The target is the flavin reductase (DIM6/NTAB) family NADH-FMN oxidoreductase RutF from Micromonospora.

Target sequence: MNEPPPAPASHQPLRPLWVCRIDAYPWPCADARLHLTAEFRGRTLALTLFLATHYVEALGDLHTIDPELGAPPDSRVLYERFLGWVPVRRHE

Starting nanobody, numbered sequentially along its chain: QVQLQESGGGLVQAGGSLRLSCAASGNISSSYYMGWYRQAPGKEREFVAGIYSGLILYADSVKGRFTISRDNAKNTVYLQMNSLKPEDTAVYYCAALRLFSDDSYWGQGTQVTVSS

Structure prediction before any mutation:
Amino acid sequence: MNEPPPAPASHQPLRPLWVCRIDAYPWPCADARLHLTAEFRGRTLALTLFLATHYVEALGDLHTIDPELGAPPDSRVLYERFLGWVPVRRHE
Amino acid sequence: QVQLQESGGGLVQAGGSLRLSCAASGNISSSYYMGWYRQAPGKEREFVAGIYSGLILYADSVKGRFTISRDNAKNTVYLQMNSLKPEDTAVYYCAALRLFSDDSYWGQGTQVTVSS
Repeated sequence: MNEPPPAPASHQPLRPLWVCRIDAYPWPCADARLHLTAEFRGRTLALTLFLATHYVEALGDLHTIDPELGAPPDSRVLYERFLGWVPVRRHE
Repeated sequence: QVQLQESGGGLVQAGGSLRLSCAASGNISSSYYMGWYRQAPGKEREFVAGIYSGLILYADSVKGRFTISRDNAKNTVYLQMNSLKPEDTAVYYCAALRLFSDDSYWGQGTQVTVSS
């Protein structure tokens, strides 16, 4: 039995800017989200923890880039970008 | 809306140099990320170099050989490519992203061919 398609190794974030190394969209880009959803199927808590770790890293990175260009995004906006697309299992 | 035009590609011998330009036709502020990417035949596109404000990033394969710079007065980003190798042969694309938005913009690409 073959493994599922490979994880989105090529759609990795470019730190400290957190843009995708392939398509230049903000990470996690659409392709990254699709591949992470497939890779973590049945393991939503693990996916959430993985993304929460990345969210904390991005929060730190983006708040230190250049304060003279203005405030970085609100932490709520960044939270929605990293975690707001992940399904919540409320009835299981 | 941003439109990007790459120029400066061509054929060069290994060890040679080329300078790529990416001219933007929209208003590009220092709040835009600008990046160079490349795609060789049969390979996935890969990051080469990027600039955001005073921050500059390079792929490991080009560090020490390539230099990215920005001329705000000309609304243009450059990629100086020195010590070129045949492995650098690819179509080079310029990309722009207003950091913290969903919009990215791409140029049409310019061919760089490095002969041995």

Every structure and binding effect described here is inferred by computation rather than observed in an experiment.

Q: The starting nanobody is our first template, the design each candidate is compared with. Its S30, in CDR1, only grazes target L69. Could S30I boost affinity?

A: No, predicted binding stays about level, so the mutation is not kept. The isoleucine rests against target E68, while binder Y52 loses contact with target L69. The gain and loss may cancel.

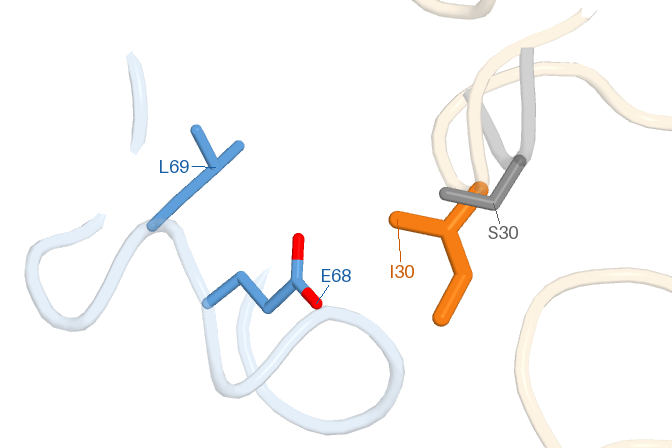
S30I beside target E68 and L69, with the old side chain in gray, the new one in orange and target residues in blue. Here and below, any dashes link polar atoms that lie close in one sampled model; some don't hold up in repeat predictions, and the text doesn't count them.

Q: Binder S101, in CDR3, brushes target P26. Can you tell me whether S101F compromises binding?

A: Binding is predicted to remain intact but no better, and S101 stays. The ring also just brushes P26, apparently finding little to cover. Binder E44 loses its hydrogen bond to target S10 and binder Y52 leaves target L69, at no evident cost.

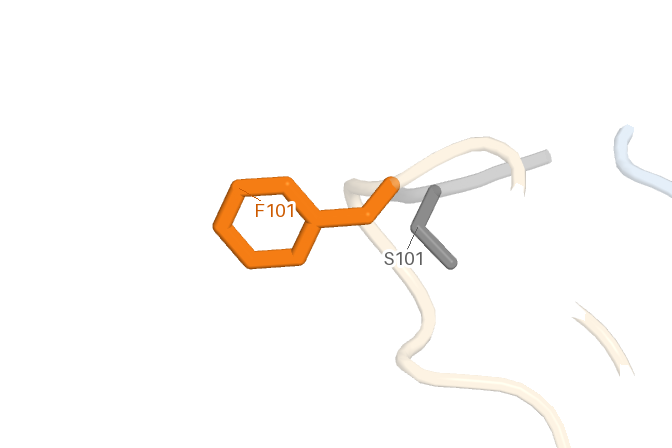
S101F, with no target residue near enough to be drawn.

Q: Binder L55, in CDR2, lies against target P16 and L17. Would L55W tighten or loosen the grip?

A: Loosen it, the model predicts, so L55 stays. Tryptophan keeps P16 and reaches target I65 but gives up L17, and the bond from binder E44 to target S10 disappears. The broad ring probably fits beside L17 less well than leucine.

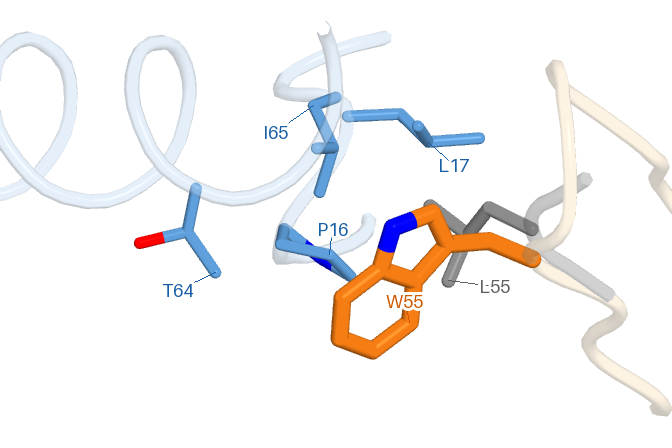
L55W with target P16, L17, T64 and I65.

Q: Binder Y52, in CDR2, touches target L17, I65 and L69. Does Y52L make the binder less effective?

A: No, it is predicted to be about equally effective, and the template is unchanged. Leucine holds L17 and L69 but not I65. Binder S53 also loses its hydrogen bond to target D66, and binder L99 its contact with target L17. A smaller nonpolar group seems sufficient on this hydrophobic patch.

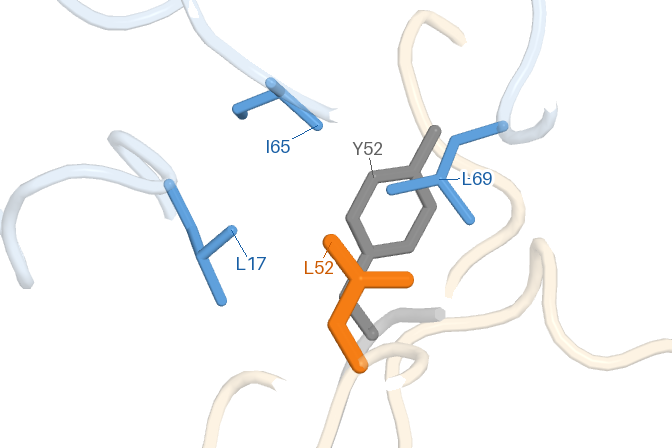
Y52L with target L17, I65 and L69.

Q: Binder D102, in CDR3, sits at the fringe of target Y25 and P26. Can I order D102G without worrying about losing binding?

A: Yes, predicted binding improves, and this candidate becomes the template. Glycine touches the same two residues just as lightly, so the contacts do not explain the gain. Removing a charge or letting the loop bend more freely may help.

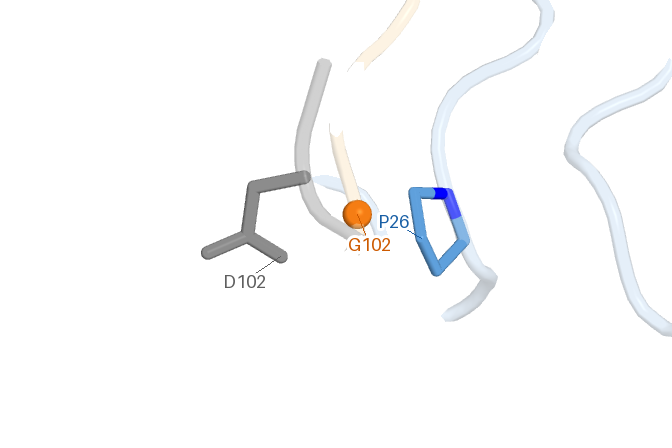
D102G near target P26.

Q: In the new template, binder Y52 contacts target L17 and I65. Is Y52H expected to enhance or reduce affinity?

A: It is expected to reduce it, so Y52 stays. Histidine touches L17 and target L69 and leaves I65. Leucine makes those same contacts without penalty, which suggests that the polarity of the histidine ring is the problem.

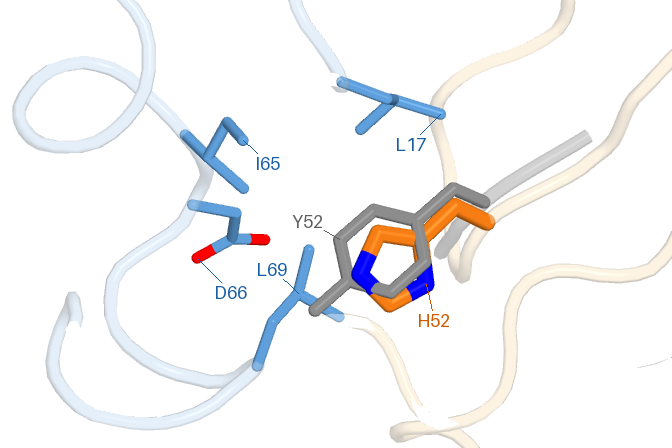
Y52H with target L17, I65, D66 and L69.

Q: Could Y52F, which removes just the hydroxyl from the binder ring lying on target L17 and I65, boost affinity?

A: No, computed binding is about the same, and the template stands. Phenylalanine keeps both contacts and adds target L69. The hydroxyl appears dispensable, as one would expect among nonpolar neighbors.

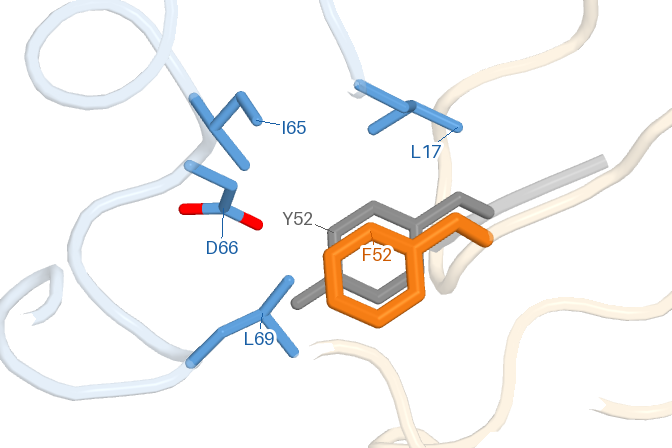
Y52F with target L17, I65, D66 and L69.

Q: Can you tell me whether L55F, replacing the binder leucine on target P16 and L17, compromises binding?

A: Yes, binding is predicted to suffer, and the mutation is dropped. The ring touches target P16, T64 and I65 but not L17, and binder L57 loses target L14. Both aromatics tried here trade L17 for other contacts, which suggests that this particular contact matters more than added surface.

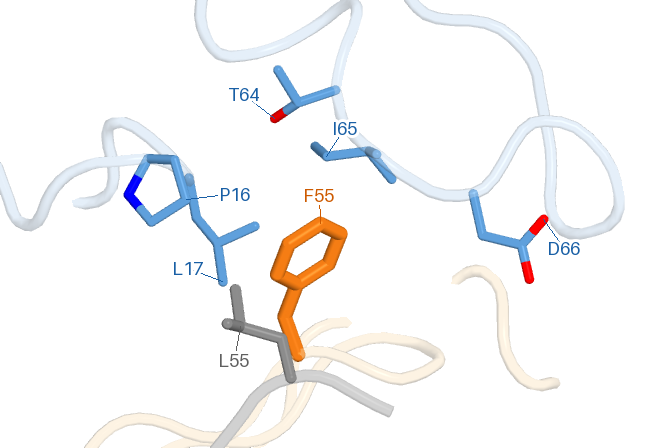
L55F with target P16, L17, T64, I65 and D66.

Q: Binder S104, in CDR3, rests on target Y25. Would S104D tighten or loosen the grip?

A: Loosen it greatly, by prediction, so it is discarded. The model cannot place this candidate on the target with confidence, leaving no contacts to interpret. One possibility is that the negative charge is repelled by target D23 and nearby backbone carbonyls.

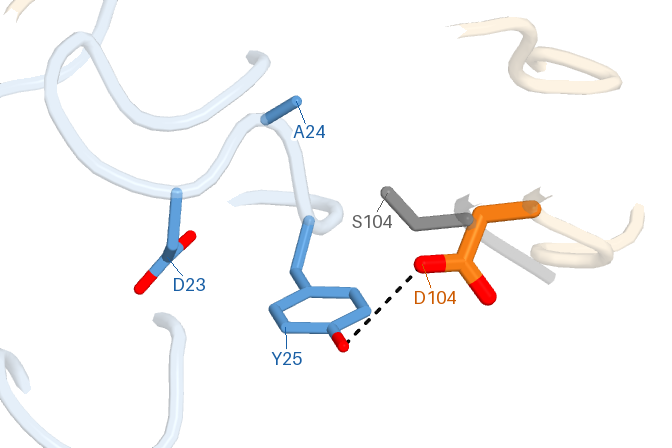
S104D with target D23, A24 and Y25.

Q: Binder F100, in CDR3, covers target L62 and P73. Does F100K make the binder less effective?

A: Yes, it is predicted to be less effective, and F100 stays. Lysine finds no lasting contact, and neighboring binder L99 comes away from target L17. A flexible, charged chain probably favors water over the leucine and proline surface that suits a flat ring.

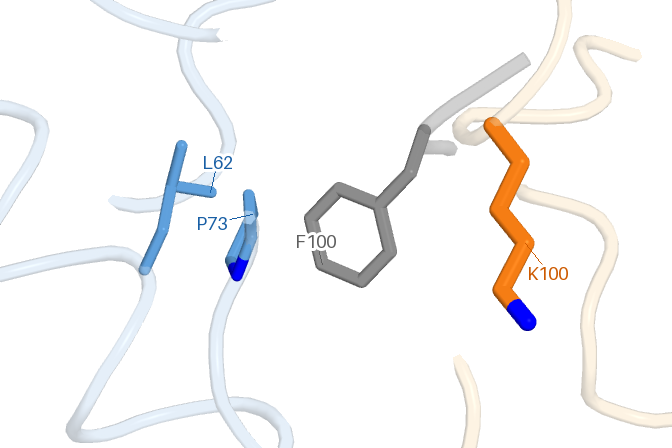
F100K with target L62 and P73.

Q: Binder L57, in CDR2, nestles against target L14, P16 and L17. Can I order L57Y without worrying about losing binding?

A: No, predicted binding drops sharply, so L57 stays. Tyrosine still touches all three residues, but binder L55 loses both target P16 and L17. The larger ring seems to hold its place at its neighbor's expense.

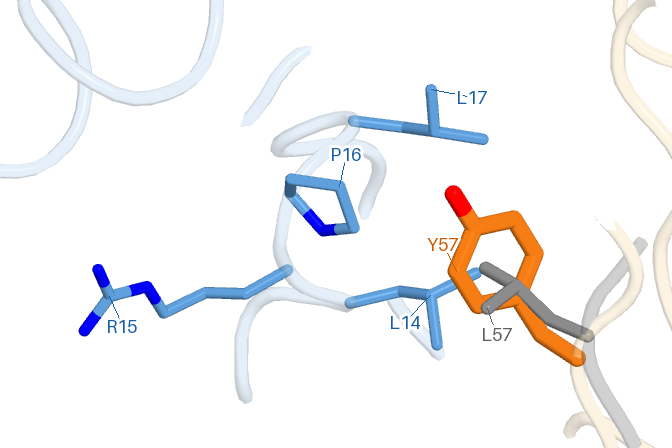
L57Y with target L14, R15, P16 and L17.

Q: Is Y52T, a much smaller replacement for the binder tyrosine on target L17 and I65, expected to enhance or reduce affinity?

A: It is expected to do neither, and is not adopted. Threonine touches L17 and target L69. Despite its hydroxyl, its methyl group may offer enough nonpolar surface, so size seems to matter little here.

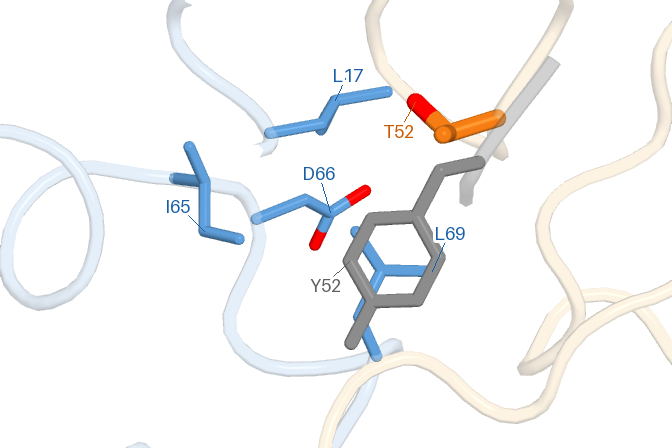
Y52T with target L17, I65, D66 and L69.

Q: Binder Y33, in CDR1, lies on target L17 and V19. Could Y33L boost affinity?

A: No, the model predicts a large loss, and Y33 stays. Leucine keeps both contacts, but the surroundings shift. Binder Y37 gains a hydrogen bond to the backbone of target C20, and binder F100 reaches target L69. Binder L97 moves from target P26 to A24, and binder S104 leaves target Y25. The tyrosine may set how the whole nanobody sits, and the new contacts apparently do not compensate.

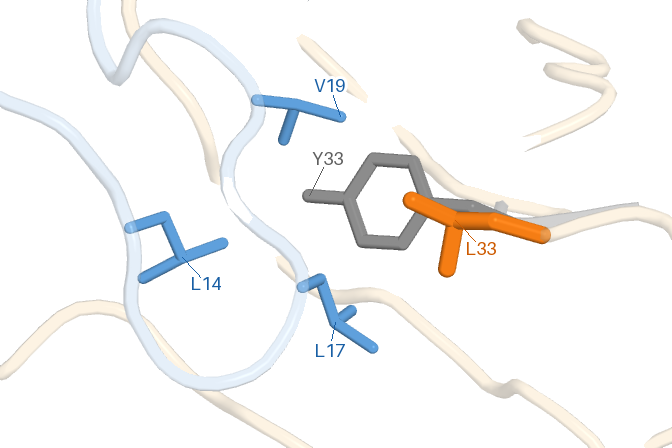
Y33L with target L14, L17 and V19.

Q: Can you tell me whether Y33V, at that same binder position over target L17 and V19, compromises binding?

A: Yes, predicted binding falls, though less than with leucine, and the template stands. Valine retains only L17. Again binder Y37 bonds to the backbone of target C20, and binder L97 swaps target P26 for A24. The repeated shift supports a positioning role for the ring, although the contacts do not clearly explain why valine costs less.

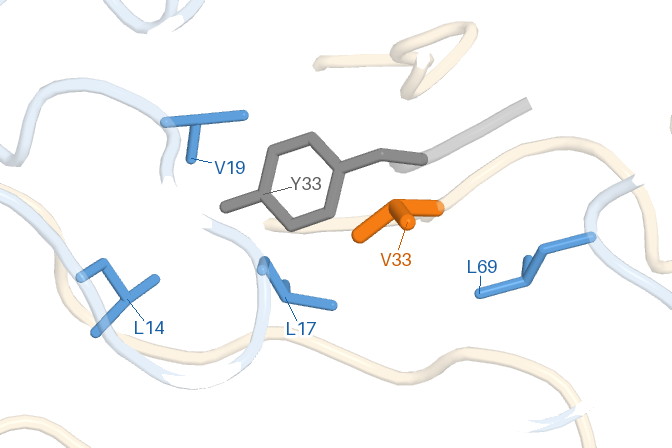
Y33V with target L14, L17, V19 and L69.

Q: Binder S31, in CDR1, has no consistent contact with the target. Would S31T tighten or loosen the grip?

A: Likely neither, according to the model, so S31 stays. Threonine just skims target L69, and this position is probably too peripheral for an extra methyl group to matter.

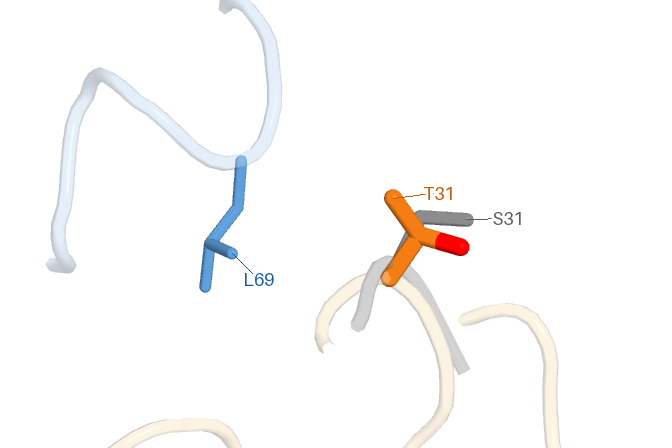
S31T near target L69.

Q: Does Y52E, swapping the binder ring on target L17 and I65 for an acid, make the binder less effective?

A: Yes, far less effective in the prediction, and it is set aside. No reliable bound arrangement emerges. The charge would probably sit among hydrophobic side chains and near acidic target D66. This fits the other mutations here, where leucine, phenylalanine and threonine are tolerated and histidine is not.

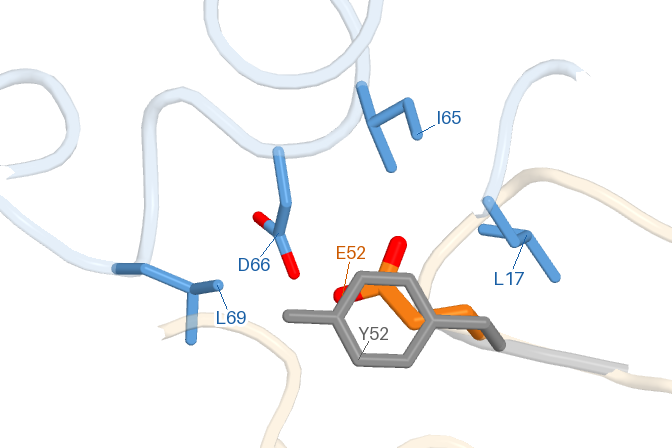
Y52E with target L17, I65, D66 and L69.

Q: Binder S104 still leans on target Y25. Can I order S104N without worrying about losing binding?

A: Yes, binding is predicted to improve, and this candidate becomes the template. Asparagine keeps Y25 and adds hydrogen bonds to the backbone of target D23 and A24. Its neutral amide can donate hydrogen bonds, whereas the similarly shaped aspartate cannot and carries a charge, which likely explains their opposite outcomes.

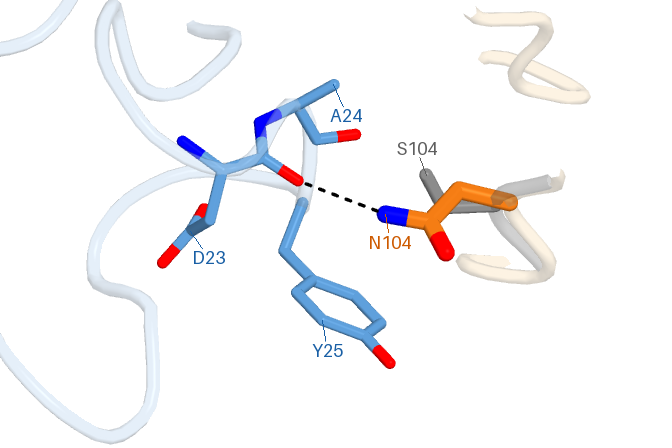
S104N with target D23, A24 and Y25.

The best design carries D102G and S104N. It is predicted to bind far better than the starting nanobody, with moderate confidence in the modelled interface.

Final sequence: QVQLQESGGGLVQAGGSLRLSCAASGNISSSYYMGWYRQAPGKEREFVAGIYSGLILYADSVKGRFTISRDNAKNTVYLQMNSLKPEDTAVYYCAALRLFSGDNYWGQGTQVTVSS

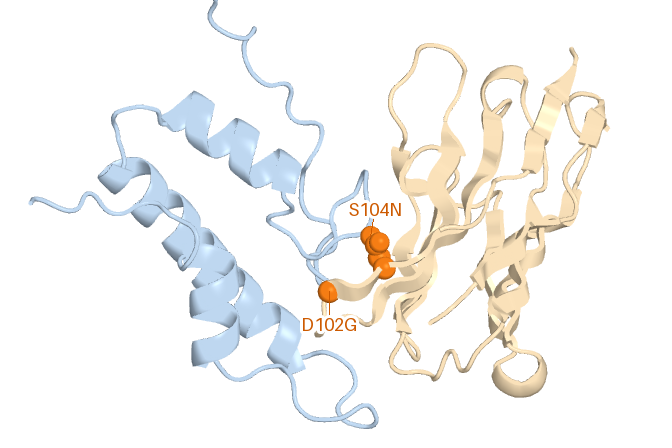
The whole final complex, with the target in pale blue, the binder in pale orange and the side chains that differ from the start as orange spheres.

The predictions favor a binder that fits closely along the target loop from L14 to P26. On the hydrophobic stretch of target L14, P16, L17 and V19, they favor tyrosine at binder position 33 and leucines at 55 and 57. Binder position 52 accepts leucine, phenylalanine, threonine or tyrosine against target L17 and its neighbors. Binder position 100 favors its phenylalanine over target L62, P72 and P73.

Toward the other end of the loop, the predictions favor a neutral amide at binder 104 to bond with the backbone of target D23 and A24, and glycine over aspartate at binder 102. Binder framework residues Y37, E44, F47 and W106 also contact the target, including a backbone hydrogen bond between F47 and target R21, but no candidate tests them. Neither does any test binder S53, L97 or L99.

The mutations tried at binder 30, 31 and 101 bring no predicted benefit. The predictions argue against aromatic rings at binder 55 and 57, smaller aliphatic side chains at 33, histidine or glutamate at 52, lysine at 100 and aspartate at 104.